# Designing a minibinder against MliC

The target is the membrane-bound lysozyme inhibitor of c-type lysozyme, MliC, from Mesorhizobium sp. J18.

Target sequence: MAVILLSACVASTETAQDGAQPRFATYSCDDGTEMTVEAVQDKVHVVGPHGTEVELPASPPTQRSRYGTPPYALVIEGTEALWMVSGEVPVTCNR

Starting binder sequence: GEEDIEEIERLFEEFFEAMKAGDEGKIKRIFTEIKEIAKKDRELFREFIRFFRKLLKRMKKDPKLLKKYKKYFIELLDILLEIMLKADQ

This is the structural model for those sequences.
């Protein structure tokens, strides 16, 4: 009597751990301006509308799609970015 | 899960339709519901932002509607900023 146990290979979980984002990107924004975002270590250097230039840390630091320091925040999802300034209507940008 | 994502999407769709209809009572009730979900379930922040961006795009195509209901967007924005920056602590 022989029992052959077929072990089903448990497929390794393939999770998208981090969103793929370029180190440097230029976005076209819905207010007619452009925004550039450059990844520098654990922060982004943002050159936004009307001469805004700021470095924003990842918030929380364990991911690479959300960045902020009051009153600014930047949320990246795929090729879209949301530029937020407290008290103002947010700007939607695309690359 | 997926049910939560679909519920958030439905709320944002109903919010937009209530604004288009000028139904102030419904706008207020849905807004309160959106705020409560945003504050209580931080793991849905990414989906919340996604649907917020979709709503914002639609409203920007209708400047009169956006102007009329701007206060709701600013208040939602401030809640989202608080949630996001509080996660840094």
């Amino acid at each position: 009597m022989a029992v052959i146990l077929l072990s089903a290979c448990v497929a390794s979980t393939e999770t998208a751990q981090d969103g793929a984002q370029p180190r440097f990107a230029t976005y076209s924004c819905d207010d007619g301006t452009e925004m550039t975002v450059e990844a520098v270590q654990d922060k982004v250097h943002v050159v936004g509308p009307h001469g805004t230039e700021v470095e924003l840390p990842a918030s929380p630091p364990t991911q690479r799609s959300r960045y902020g320091t009051p009153p600014y925040a930047l949320v990246i999802e795929g090729t879209e970015a949301l530029w937020m300034v407290s008290g103002e209507v947010p700007v939607t940008c695309n690359r | 899960g997926e049910e939560d994502i679909e519920e958030i999407e439905r709320l944002f769709e109903e919010f937009f339709e209530a604004m288009k209809a000028g139904d102030e009572g419904k706008i207020k009730r849905i807004f309160t519901e959106i705020k409560e979900i945003a504050k209580k379930d931080r793991e849905l922040f990414r989906e919340f932002i996604r649907f917020f961006r979709k709503l914002l795009k639609r409203m920007k195509k209708d400047p009169k509607l956006l102007k009329k209901y701007k206060k709701y967007f600013i208040e939602l924005l401030d809640i989202l900023l608080e949630i996001m920056l509080k996660a840094d602590q």

All structures and binding outcomes here are computed estimates, with no experimental test behind them.

## R53V + K57Y + M84L + D88I

What happens when these hydrophobic residues enter the binder's third and fourth helices?

Predicted affinity decreases, so the starting design stays. Val53 still touches target Leu82 but cannot make arginine's salt bridges to Glu77 and Glu80, and Tyr57 also gives up a bridge to Glu80. Binder Leu84 loses its packing on target Arg66 and Ala73, while Ile88 loses Pro60. The missing charge pairs may matter, though no edit is tested alone.

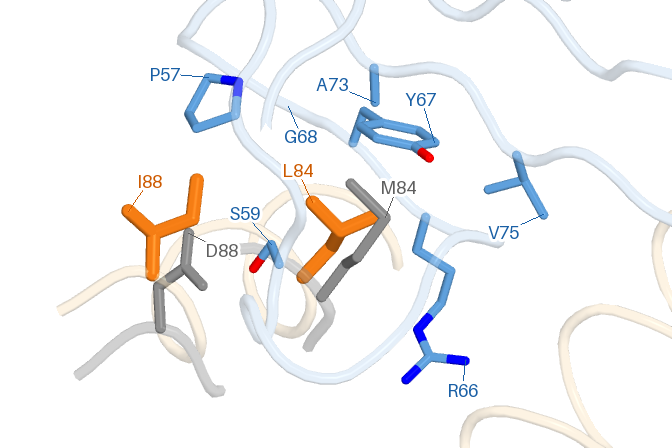
M84L and D88I near target Ser59, Arg66 and Ala73, with old side chains gray, new ones orange and target residues blue. In every panel, a dashed line is a polar contact in that particular model; the discussion ignores those that don't recur across predictions.

## D78S

What does a shorter, neutral side chain do at binder position 78?

Predicted affinity is essentially unchanged, and the edit is not kept. Asp78, on helix 4, hydrogen-bonds to target Ser86, whereas serine makes no lasting contact. That bond appears dispensable.

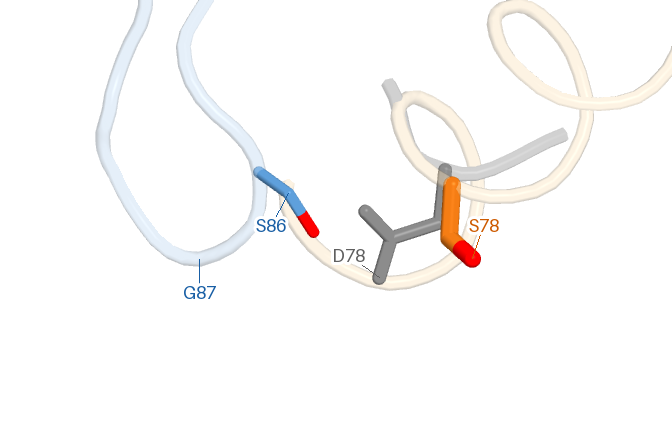
D78S beside target Ser86 and Gly87.

## F45E + F52V + L81R + D88I

How does the binder fare with new charges at 45 and 81 and branched side chains at 52 and 88?

It is far inferior by the score. Glu45 gains a salt bridge to target Arg66, but Val52 no longer reaches Pro90, and Ile88 leaves Ser59 and Pro60. Binder Arg81 touches target Pro71 and Ala73, giving up Met84 and Ser86. Lost hydrophobic packing plausibly outweighs the new charge pair.

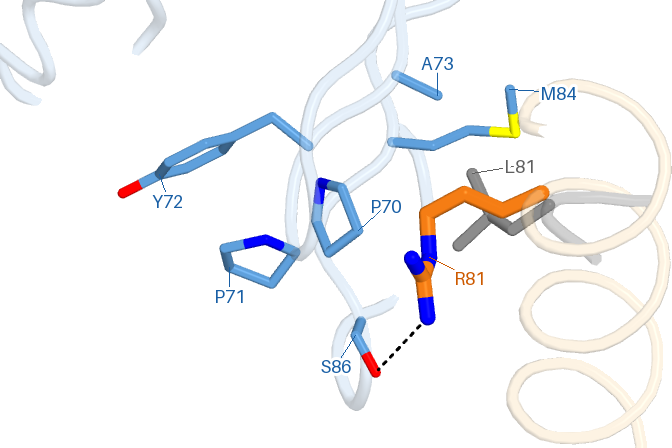
L81R among target Pro71, Ala73, Met84 and Ser86.

## F45M + R53I + L81F + D88A

Does this nonpolar set change predicted binding?

Yes, predicted affinity decreases. Binder Phe81 spreads over target Pro71, Tyr72, Ala73 and Met84, but Ile53 forfeits the salt bridges to Glu77 and Glu80. Met45 only grazes target Arg66, and Ala88 loses the hydrogen bond to Ser59. Any of these edits could contribute.

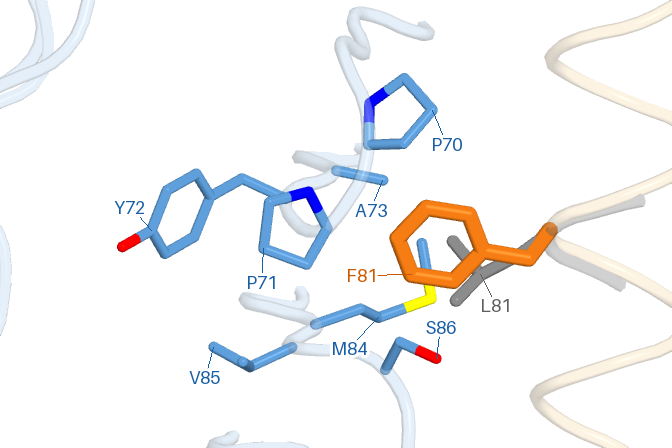
L81F near target Pro71, Tyr72, Ala73 and Met84.

## F45I + R46G + I49T + L85V

What follows when these binder side chains all shrink?

The variant is inferior by the score. Ile45 and Gly46 only brush target Arg66, Thr49 shifts from Leu82 to Val75, and Val85 adds Thr69 to its contacts with Gly68 and Pro70. Reduced packing on Arg66 may contribute, as may the low helix propensity of the incoming residues.

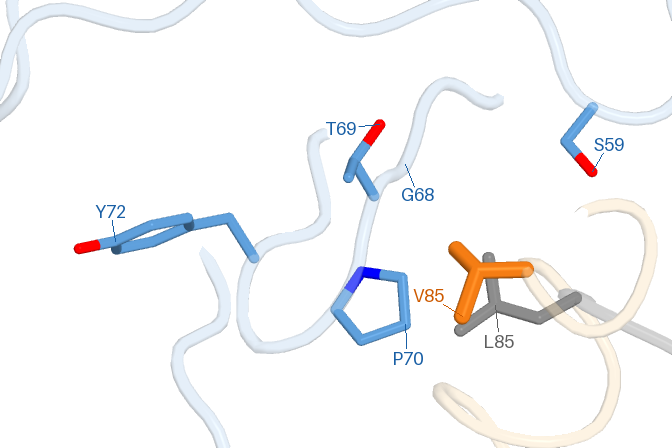
L85V against target Gly68, Thr69 and Pro70.

## L81Y

How does tyrosine compare with leucine at binder position 81?

Predicted affinity decreases with tyrosine. It packs on target Pro70, Tyr72 and Ala73 and hydrogen-bonds to the Tyr72 backbone, but abandons Met84 and Ser86. Nearby, binder Ile74 loses target Val89, and binder Leu85 loses Gly68. The bulky ring may disturb how helix 4 sits.

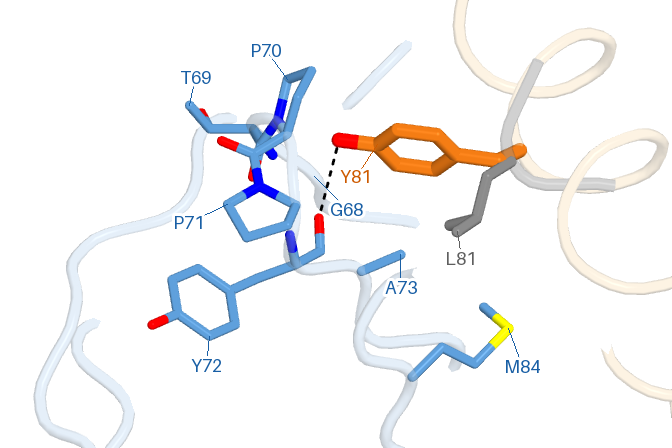
L81Y near target Pro70, Tyr72, Ala73 and Met84.

## F45W + L56F + K60H + L77M

What comes of adding larger rings, a histidine and a methionine?

The result is inferior by the score. Trp45 keeps target Arg66, while Phe56 and Met77 extend their packing to Val89 and Ser86, respectively. Binder His60, however, merely touches target Asp30, without lysine's salt bridge or its hydrogen bond to the Pro90 backbone. That loss is a plausible cause, although it is not isolated here.

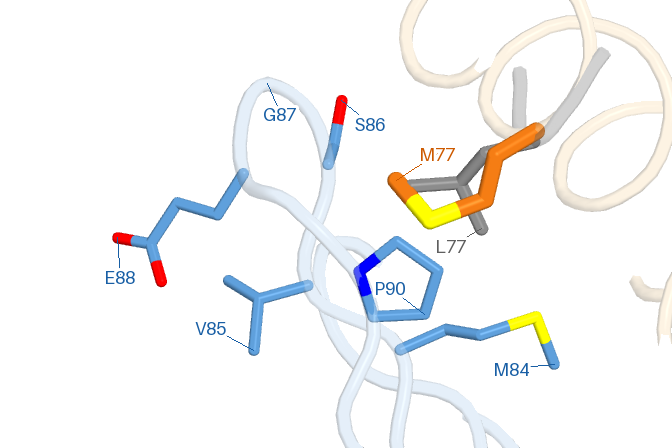
L77M beside target Met84, Ser86 and Pro90.

## R46K + R50K + L81F + M84Q

How does the binder respond to lysines in helix 3, with phenylalanine and glutamine in helix 4?

Predicted affinity decreases sharply, and the model cannot place the binder reliably. Binder Arg46 and Arg50 have no stable target contacts to lose, whereas Leu81 and Met84 both pack on target Ala73. Suspicion therefore falls on the helix 4 edits, but there are no dependable new contacts to check.

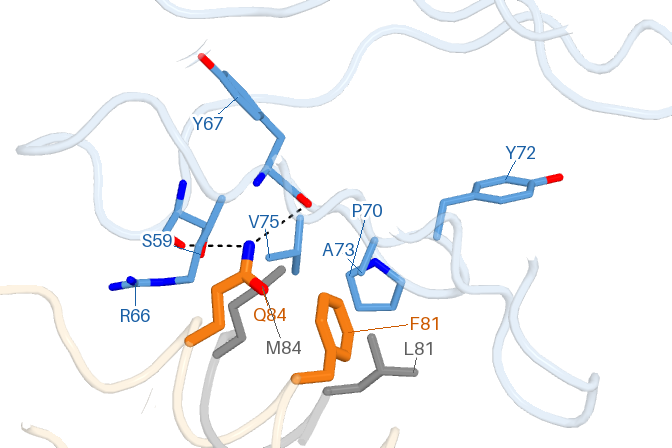
M84Q and L81F with target Arg66, Tyr72 and Ala73.

## L81Q

What if binder position 81 is polar but uncharged?

Predicted affinity decreases. Gln81 hydrogen-bonds to target Ser86 and the backbones of Pro71 and Met84, but keeps only Ala73 from leucine's packing. Together with the tyrosine result, this suggests that a compact hydrophobic fit matters more here than added hydrogen bonds.

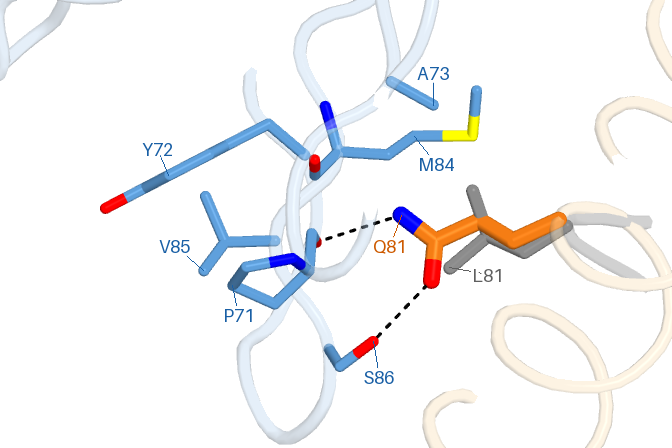
L81Q among target Pro71, Ala73, Met84 and Ser86.

## F52L

Can leucine stand in for phenylalanine at binder position 52?

Leucine is inferior by the score. Phe52 reaches from helix 3 to target Pro90, a contact that leucine, like valine earlier, fails to hold. Binder Arg53 also loses target Leu82. Aromatic rings pack well against proline, and this position seems to need that reach.

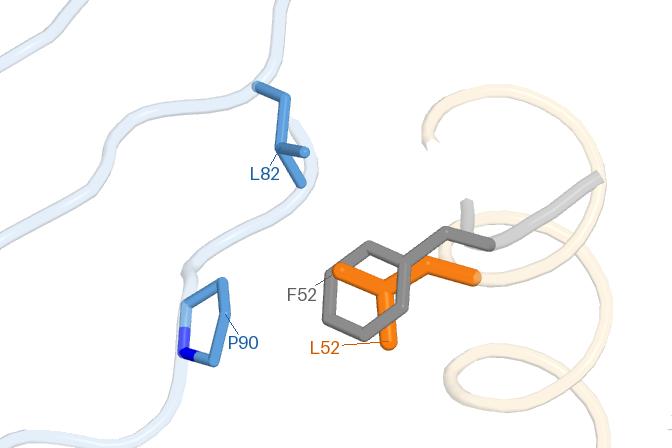
F52L near target Leu82 and Pro90.

## M84R

What does a positive charge do at binder position 84?

Predicted affinity decreases greatly, and the binding arrangement becomes uncertain. The original methionine packs on target Arg66 and Ala73, with its backbone hydrogen-bonded to Ser59. An arginine there could repel Arg66 and be costly to bury, though this is an inference from the earlier structure.

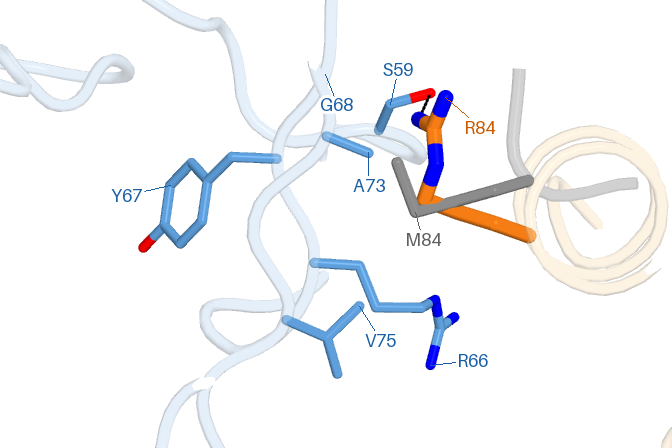
M84R with target Ser59, Arg66 and Ala73.

## R46P

How does a proline at position 46 of the binder's third helix fare?

Predicted affinity increases, making this the best design so far, and later variants carry Pro46. Arg46 has no persistent target contact, and proline only skims target Arg66, so contacts do not explain the gain. Proline may alter the local shape of the helix.

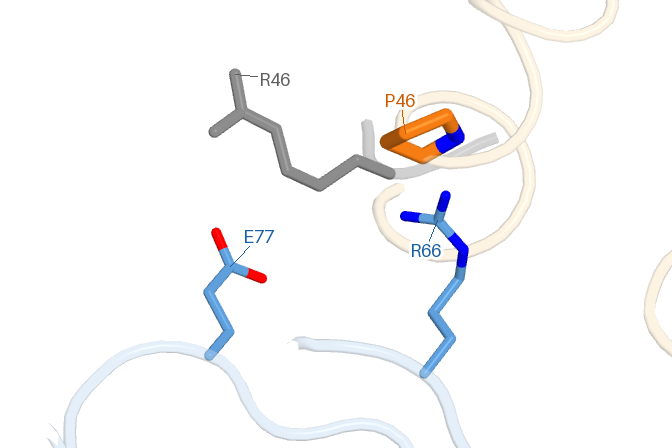
R46P near target Arg66 and Glu77.

## K60D

What happens when the charge at binder position 60 is reversed?

The variant is far inferior by the score. Lys60 forms a salt bridge with target Asp30 and hydrogen-bonds to the Pro90 backbone. Aspartate loses both and sets a negative charge beside Asp30, while binder Phe73 loses target Pro90. As the histidine variant also suggests, this site seems to need a dependable positive charge.

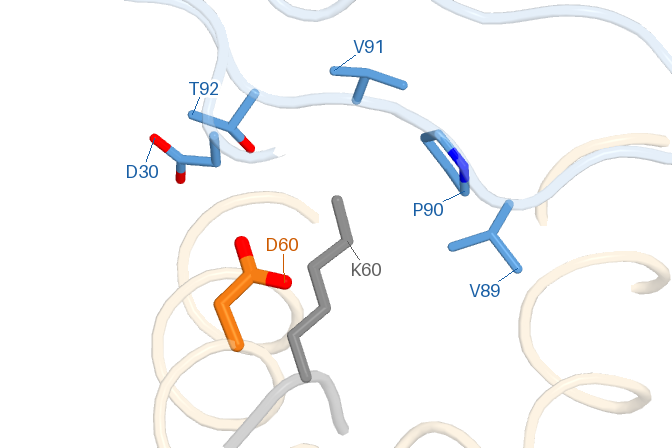
K60D near target Asp30 and Pro90.

## K57R + F73L + L77Q + M84I

What is the combined effect of these edits across binder helices 3 and 4?

The combination is superior by the score and becomes the best design so far. Gln77 retains leucine's packing on target Met84 and Pro90 while adding hydrogen bonds to the backbones of Val85 and Glu88. Binder Ile84 stays on target Arg66 and Ala73 but loses Tyr67 and Val75. Arg57 gives up the salt bridge to target Glu80, and Leu73 lets go of Pro90. The glutamine's bonds could explain the gain, but the credit belongs to the set.

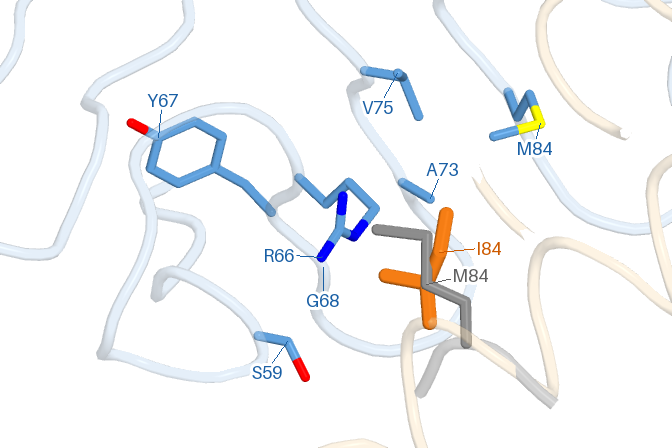
M84I beside target Ser59, Arg66, Ala73 and Val75.

## L66F

Does a larger side chain at binder position 66 make a difference?

Predicted affinity holds about level, so Leu66 stays. The leucine has no regular target contact. Phenylalanine reaches target Val89, but binder Lys70 loses its contact there, so one may simply replace the other.

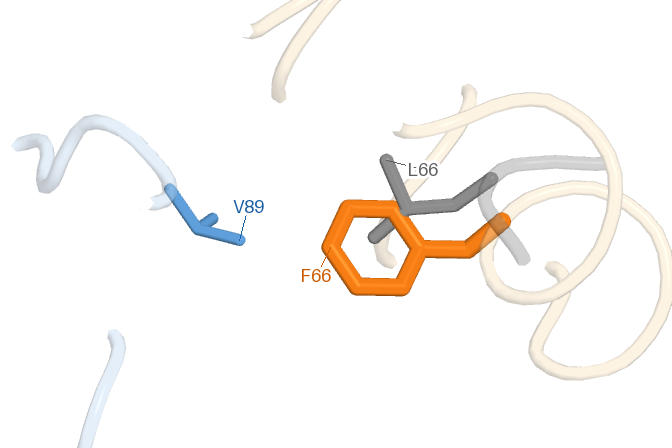
L66F next to target Val89.

## L85Y

How does tyrosine perform at position 85, near the end of the binder's fourth helix?

Predicted affinity increases, and Tyr85 joins the best design so far. It keeps leucine's contacts with target Gly68, Thr69 and Pro70, extends over Pro71 and Tyr72, and hydrogen-bonds to their backbones. Binder Ile84 loses target Ala73, apparently an affordable cost. Unlike at position 81, tyrosine here adds to the original packing, which may explain the different outcome.

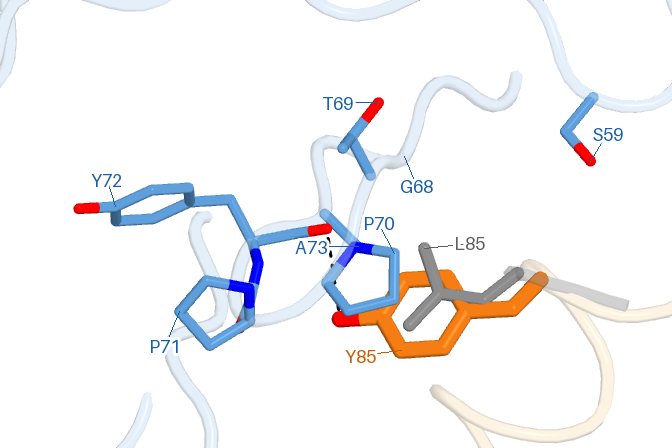
L85Y along target Gly68, Thr69, Pro70, Pro71 and Tyr72.

## L56M

What does a longer, flexible side chain offer at binder position 56?

The variant is about equal by the score and is not carried forward. Met56 keeps target Pro90 and adds Leu82 and Val91. The wider contact brings no clear benefit, perhaps because ordering a flexible side chain has its own cost.

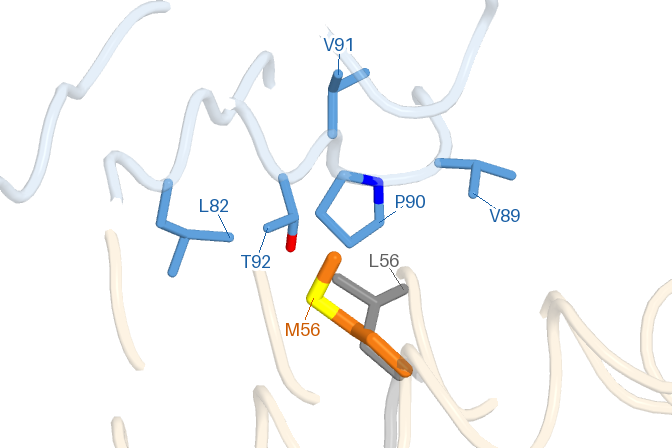
L56M among target Leu82, Pro90 and Val91.

## The final design

The overall best design carries R46P + K57R + F73L + L77Q + M84I + L85Y. It is far superior to the starting design by the score, and its interface is modeled with confidence.

Final binder sequence: GEEDIEEIERLFEEFFEAMKAGDEGKIKRIFTEIKEIAKKDRELFPEFIRFFRKLLRRMKKDPKLLKKYKKYLIELQDILLEIIYKADQ

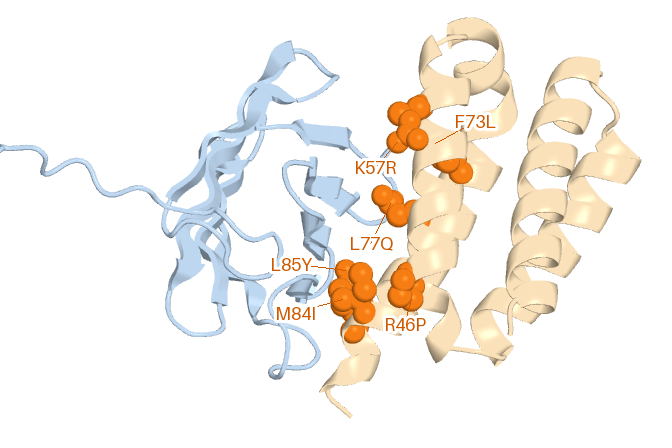
The final complex, with the target pale blue, the binder pale orange and side chains that differ from the start as orange spheres.

## What MliC wants from a binder

On binder helix 3, the predictions favor Lys60 against target Asp30 and an aromatic Phe52 against Pro90 and Leu82. Binder Arg53 pairs with target Glu77 and Glu80, and Phe45 covers Arg66. Both look worth keeping, although they are replaced only alongside other edits. Binder Ile49 and Leu56 add nonpolar packing, and Pro46 is favored for unclear reasons.

On helix 4, the predictions favor compact, hydrophobic Leu81 over target Ala73 and Met84, and Tyr85 along the stretch from Gly68 to Tyr72, where it both packs and hydrogen-bonds. Binder Gln77, bonded to the target backbone, and nonpolar Ile84 are supported as part of a set. Binder Lys70 and Ile74 pack on target Val89, and Leu73 touches Pro90 in the final model.

The predictions argue against a negative charge at binder position 60, arginine at 84, a smaller side chain at 52, and bulky or polar replacements at 81. Extra contacts alone do not ensure higher predicted affinity, especially when they displace existing packing.